The target is a rhodanese-like domain-containing protein from Acidipropionibacterium acidipropionici.

Target sequence: METPVVEVSIDDLASERSGEGAPVVLDVREDWERGIVSIPDDRWVPLGRIREGGWSAVADAVADPAGNAPAEVVVYCKAGVRSAEAVRLLSAGAPAGTRLRSLAGGVLAVPGAPRY

Starting minibinder sequence: SSAEEVERLKAEFRAIRKKYPDPEDPAAEKAMKDLVERVKASNLSDEDKQEILMMMLNDYGDAYEEMAERRRRANQ

This is the structural model for those sequences.
Amino acid sequence: METPVVEVSIDDLASERSGEGAPVVLDVREDWERGIVSIPDDRWVPLGRIREGGWSAVADAVADPAGNAPAEVVVYCKAGVRSAEAVRLLSAGAPAGTRLRSLAGGVLAVPGAPRY
Amino acid sequence: SSAEEVERLKAEFRAIRKKYPDPEDPAAEKAMKDLVERVKASNLSDEDKQEILMMMLNDYGDAYEEMAERRRRANQ
């Protein structure tokens, strides 16, 4: 039985990234996948590390310039399945002020994503 | 020819998929990383490179989804 994961659409993510309070975008795929396509200005922690360390595995990667936890993190993978798992794993240890969402449809939903 | 090279690269990908049923195996990651870099460095057209790279992303990405689903069922 799984807790529902909050999703965000690519269109809403794009809107949020262009404004104040832009979410931190976190890729949980493997290194070889990033060599093909990735969302610009993202952060990266493979899902296996999150399974082992939970929030501790991502805390430094997603921190703001002052070292504080961000208000918003959007997690993505290829199609949304791995990122939904990541959100569930991260939720137990994430600070109370940090909202976690999964990108619906993953990187494949991103039109014109940069290639290699 | 370029068509023959495309088919050789696709065959290498299929061999990796078969050899490493667990896509999270570090050896699978290394094999895929090396293959992606060879495709990118090849003399193939950008269209052929994109076709191969996107096929690998889509097809091997299904293996990650299958593994995630198995873990979810095992926890029920």

The structures and binding outcomes here are all computed predictions, with no affinity measurements behind them.

The first variant makes the binder replacements E24Y and R71N. In the starting design, our initial reference, loop residue E24 forms a salt bridge with target R51, while R71 on helix 3 rests against that same arginine despite their like charges. Predicted stability is essentially unchanged, so the reference stays. Y24 lies against target E30, and N71 finds no lasting partner. Losing an attraction and a repulsion together may even out.

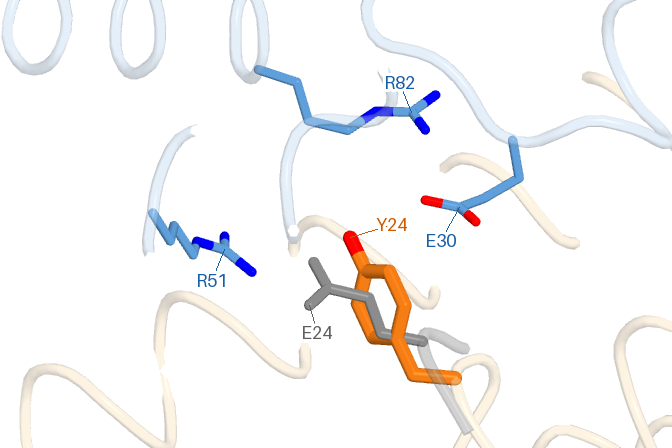
E24Y near target E30, R51 and R82, with the old side chain gray, the new one orange and target residues blue. Throughout, dashed lines are the polar contacts of just the one model drawn; the text follows the consensus of the predictions, so the two can differ.

Next come Y60F and R72E on helix 3, where Y60 touches target W32 and R72 pairs with target E2. There is no clear predicted gain or loss, and neither is kept. F60 still meets W32, suggesting that the hydroxyl is dispensable. E72 pairs with target R88 but approaches target E85, perhaps offsetting the benefit.

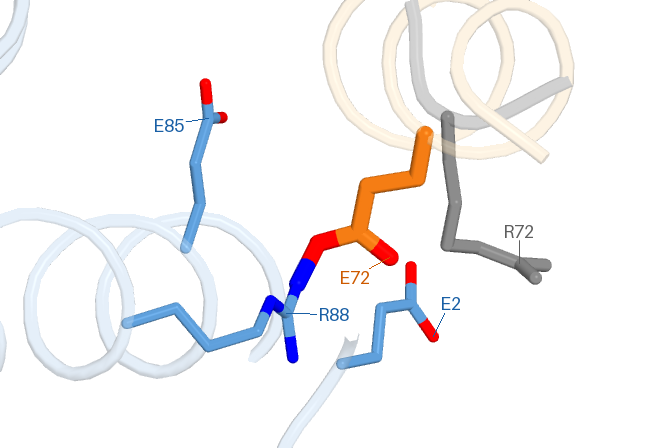
R72E with target E2, E85 and R88.

E29R, K40E and Y64R are tried together. Binder E29 contacts target D31 and W32, K40 hydrogen-bonds to the target G35 backbone and touches Y116, and Y64 sits among target E30, W32, E33 and R82. The result is a large predicted loss. No reliable bound arrangement emerges, so contacts cannot tell us which replacement is responsible.

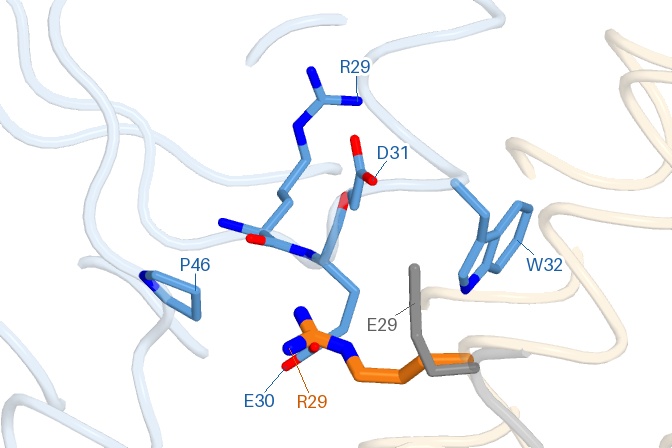
E29R laid onto the reference pose, near target E30, D31 and W32.

Consider M54K with L57V on helix 3. M54 only grazes target I36 and L108, whereas L57 packs against target E33 and I36. This pair is predicted to destabilize the complex greatly, leaving the binder's placement uncertain. A shorter side chain at 57 or a new charge at 54 could spoil the nonpolar packing around I36.

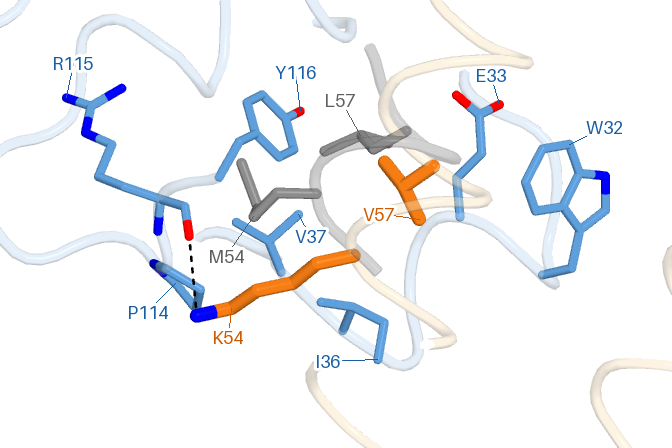
L57V and M54K near target E33, I36, P114 and Y116.

Q50K and E65I replace residues that lean on target R115 and V81, respectively. A predicted loss follows, and the starting design remains the reference. K50 now touches target Y116, and I65 stays on V81, while binder Y64 gives up its hydrogen bond to target W32 and bonds to target R51. Both replacements make the binder more positive, which may suit this arginine-bearing surface poorly.

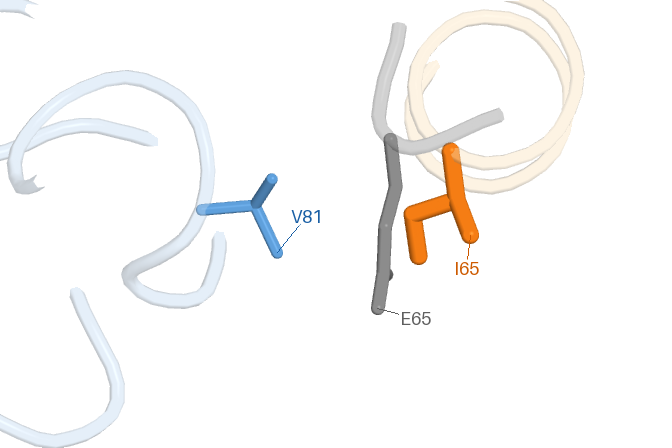
E65I beside target V81.

Another variant combines K33E and L57A. Binder K33 forms a salt bridge with target D31 and lies along W32; L57 contacts target E33 and I36. The predicted loss is large, and no dependable pose remains. Either replacement could be responsible: one would put an acid beside D31, and the other removes most of a hydrophobic side chain.

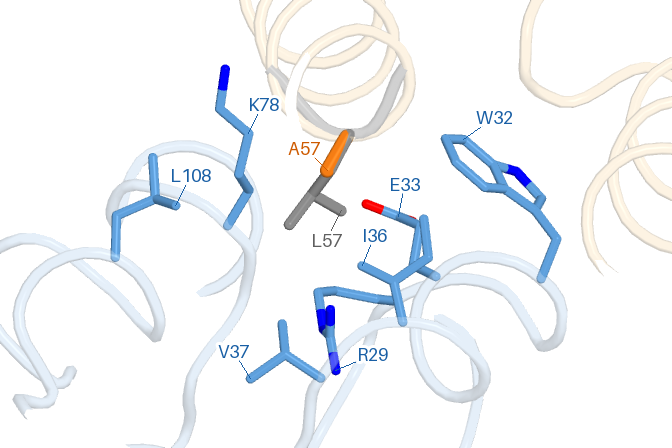
L57A laid onto the reference pose, among target E33, I36, V37 and K78.

Now take E29Q with Y64L. Binder E29 touches target W32 but sits near the acidic E30 and D31, while Y64 hydrogen-bonds to W32 and contacts target E30, E33 and R82. The variant is predicted to stabilize the complex and becomes the reference. Q29 touches E30 and hydrogen-bonds to W32, L64 rests on R82, and binder E65 gains packing against target A79 and R82. Relief of charge repulsion is a plausible cause, though the smaller residue at 64 may also let helix 3 settle better.

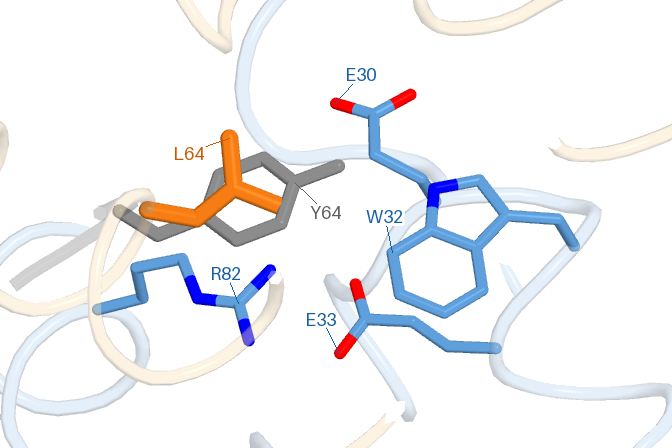
Y64L with target E30, W32, E33 and R82.

K40R and N58Q are made on this new reference, where K40 hydrogen-bonds to the target G35 backbone and N58 just brushes target K78 and L108. They are predicted to destabilize the complex and are dropped. R40 keeps its bond and adds target Y116, Q58 makes a backbone hydrogen bond with K78, and binder E65 loses target A79. These modest shifts do not readily explain the loss.

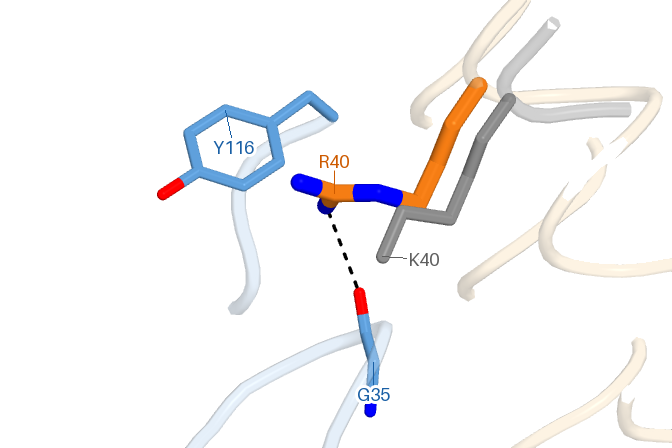
K40R beside target G35 and Y116.

E51I, L57K and E69Y all fall on helix 3. E51 has no consistent target partner, L57 lies against target E33 and I36, and E69 scarcely reaches target V81. Strong destabilization is predicted, with no trustworthy bound structure. Valine, alanine and lysine at 57 have now each accompanied a large loss. Leucine's size and nonpolar character probably matter, although it is never replaced alone.

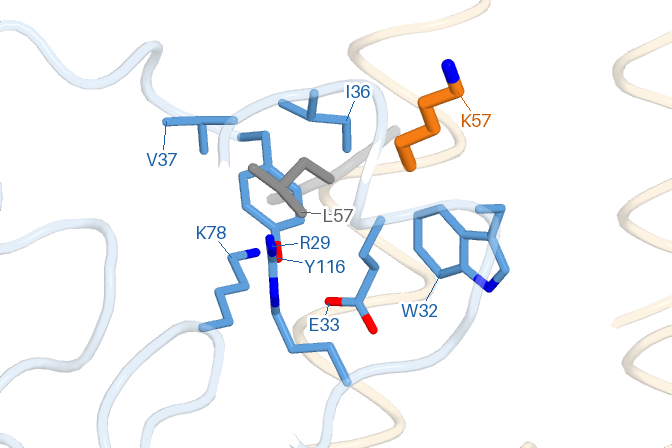
L57K among target W32, E33, I36 and K78.

E24V and E65A remove two acids. E24 pairs with target R51; E65 contacts target A79, V81 and R82, with a hydrogen bond to the V81 backbone and a salt bridge to R82. Here we see a large predicted loss. V24 only skims target E30, and A65 retains just the V81 contact. Because the first variant gave up the R51 bridge without evident cost, the missing carboxylate at 65 is the likelier cause.

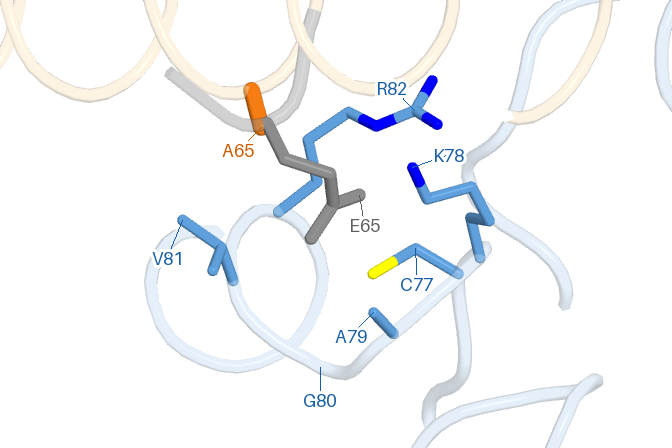
E65A beside the target segment from C77 to R82.

E65D shortens the acid that pairs with target R82, and its companion R71L removes the positive charge resting against target R51. Together they give a predicted gain, and both enter the reference. D65 keeps the R82 salt bridge and touches target V81, L71 still packs against R51, and binder R72 picks up target E85. Leucine plausibly preserves packing without repulsion, but the aspartate may contribute too.

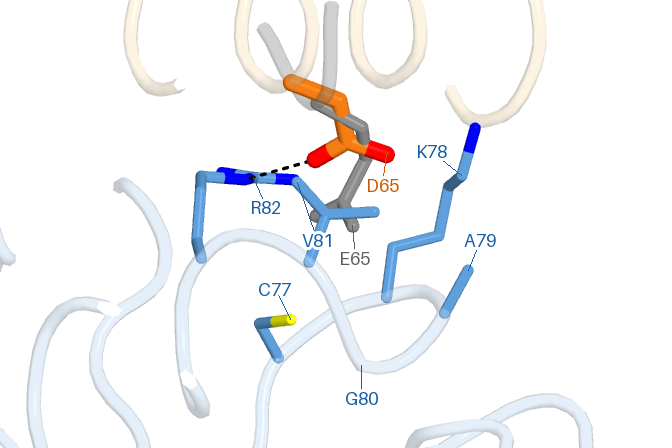
E65D with target K78, A79, V81 and R82.

In the E47A and Q50M variant, the original E47 makes no sustained target contact, and Q50 touches target P114. Predicted stability hardly moves, so the reference stands. A47 remains out of contact, while M50 reaches both P114 and target Y116. An added contact need not bring a gain.

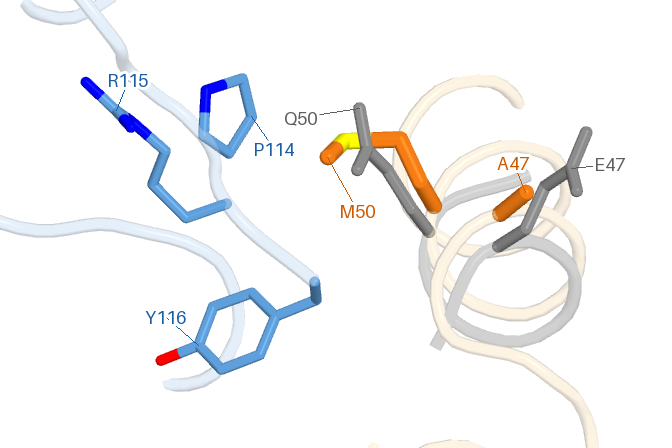
Q50M and E47A near target P114, R115 and Y116.

Q50M returns alongside R17E and N58V. R17 on helix 1 has no regular target partner, Q50 touches target P114, and N58 makes a backbone hydrogen bond with target K78. This combination is predicted to stabilize the complex, and all three are carried forward. M50 and V58 preserve those contacts, E17 stays unengaged, and binder M55 gains target Y116. Since Q50M brought no gain with E47A, the benefit may come from a more nonpolar residue at 58 or from the shift in overall charge; neither is isolated.

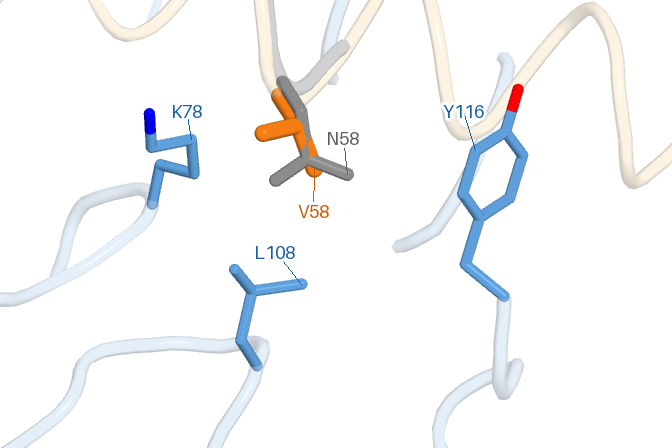
N58V with target K78, L108 and Y116.

We turn to E24Y, M32L and G61E. E24 pairs with target R51, M32 lies on target W32, and G61 lightly touches target W32, K78 and R82. The predicted loss is severe. Y24 meets target E30 and L32 keeps W32, while E61 forms salt bridges with target R29 and R82 but presses against target W32, K78 and the like-charged E33. Binder V36, L57 and L64 each lose a contact. Crowding where glycine left room may outweigh the new salt bridges.

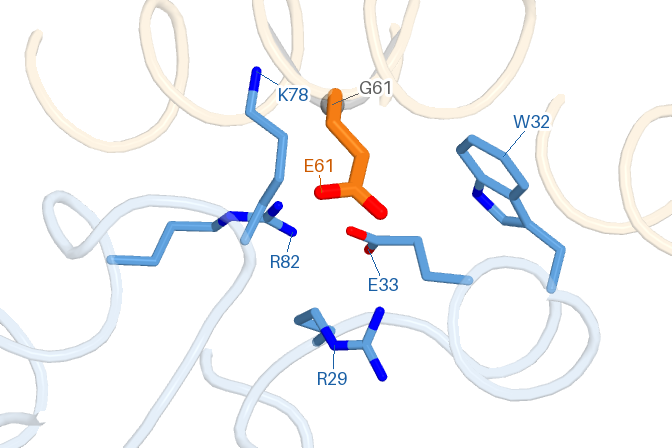
G61E among target R29, W32, E33, K78 and R82.

E51P is paired with D65N. E51 makes marginal contact with target Y116, whereas D65 now bridges to both target K78 and R82 and touches V81. This variant is predicted to destabilize the complex substantially. P51 has no stable contact, and N65 keeps V81 but exchanges both salt bridges for a hydrogen bond to R82. The lost charge fits the earlier results at 65, although proline could also distort helix 3, where M55, L64 and L71 all lose contacts.

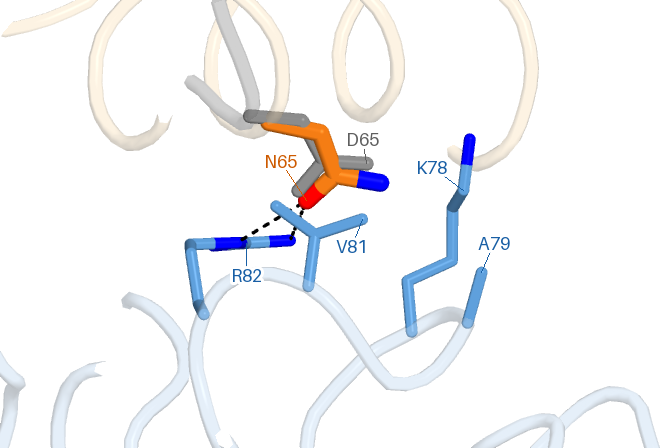
D65N beside target K78, A79, V81 and R82.

Q29D and M55E introduce acids where Q29 hydrogen-bonds to target E30 and M55 rests on target Y116. The predicted effect is about neutral, and neither is adopted. E55 hardly reaches Y116. D29 sits near target E30 and D31 but hydrogen-bonds to the backbone of target D31 and W32. Those bonds may compensate for repulsion, so an acid at 29 is not necessarily costly.

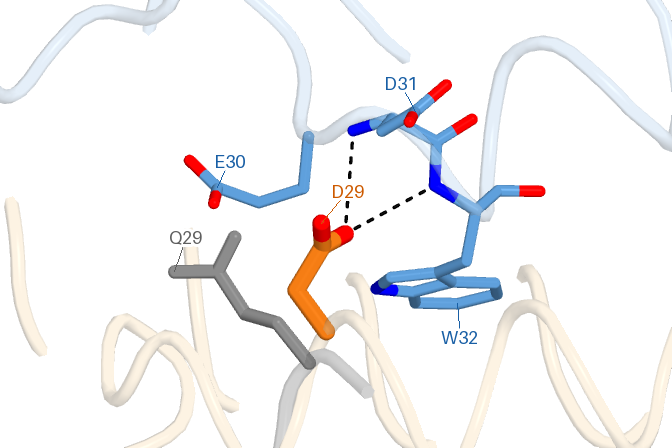
Q29D with target E30, D31 and W32.

With E24S and L53M, the outgoing glutamate pairs with target R51 while lying near target E30, and the leucine touches target I36. The complex is predicted to be about as stable as before, leaving the reference in place. S24 has no persistent contact, and M53 still meets I36. The loop salt bridge again appears dispensable, and position 53 seems to accept another nonpolar side chain.

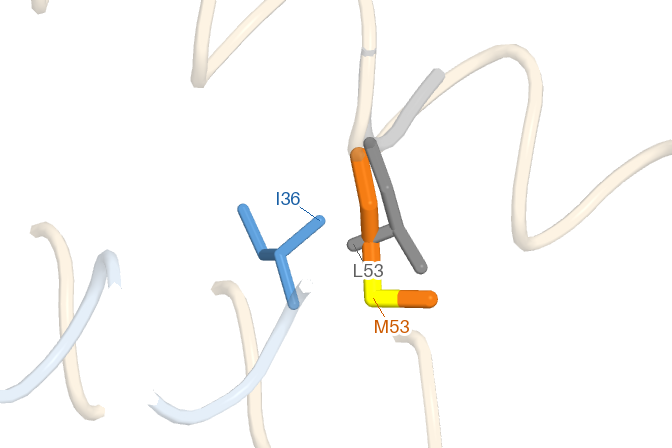
L53M beside target I36.

The best design overall carries R17E, E29Q, Q50M, N58V, Y64L, E65D and R71L. It shows a large predicted gain over the start, with a confidently modelled interface.

Final sequence: SSAEEVERLKAEFRAIEKKYPDPEDPAAQKAMKDLVERVKASNLSDEDKMEILMMMLVDYGDALDEMAERLRRANQ

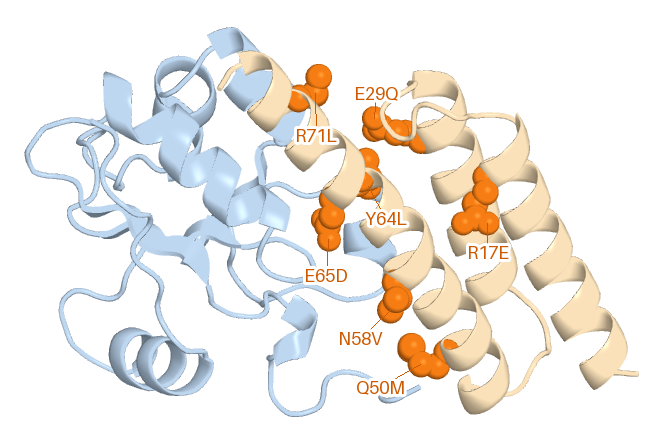
The whole final complex, with the target pale blue, the binder pale orange and side chains that differ from the start as orange spheres.

The predictions favor a binder that covers target W32 and I36 with nonpolar or aromatic side chains, here M32, V36, L53, L57, Y60 and L64. Because replacements always come in groups, individual roles are inferred, but leucine at 57 and an acid at 65 have the strongest support. Complementary charges flank this core: binder D62 and D65 engage target K78, D65 also pairs with target R82, and binder K33 pairs with target D31. Binder K40 bonds to the target G35 backbone, and methionines at 50, 54 and 55 cover target P114 and Y116.

The favored combinations also include glutamine at binder position 29, valine at 58 and an uncharged leucine at 71 against target R51, while position 24 appears more permissive. The predictions argue against shrinking or charging binder L57, neutralizing position 65, putting a large side chain in place of G61, or introducing proline into helix 3.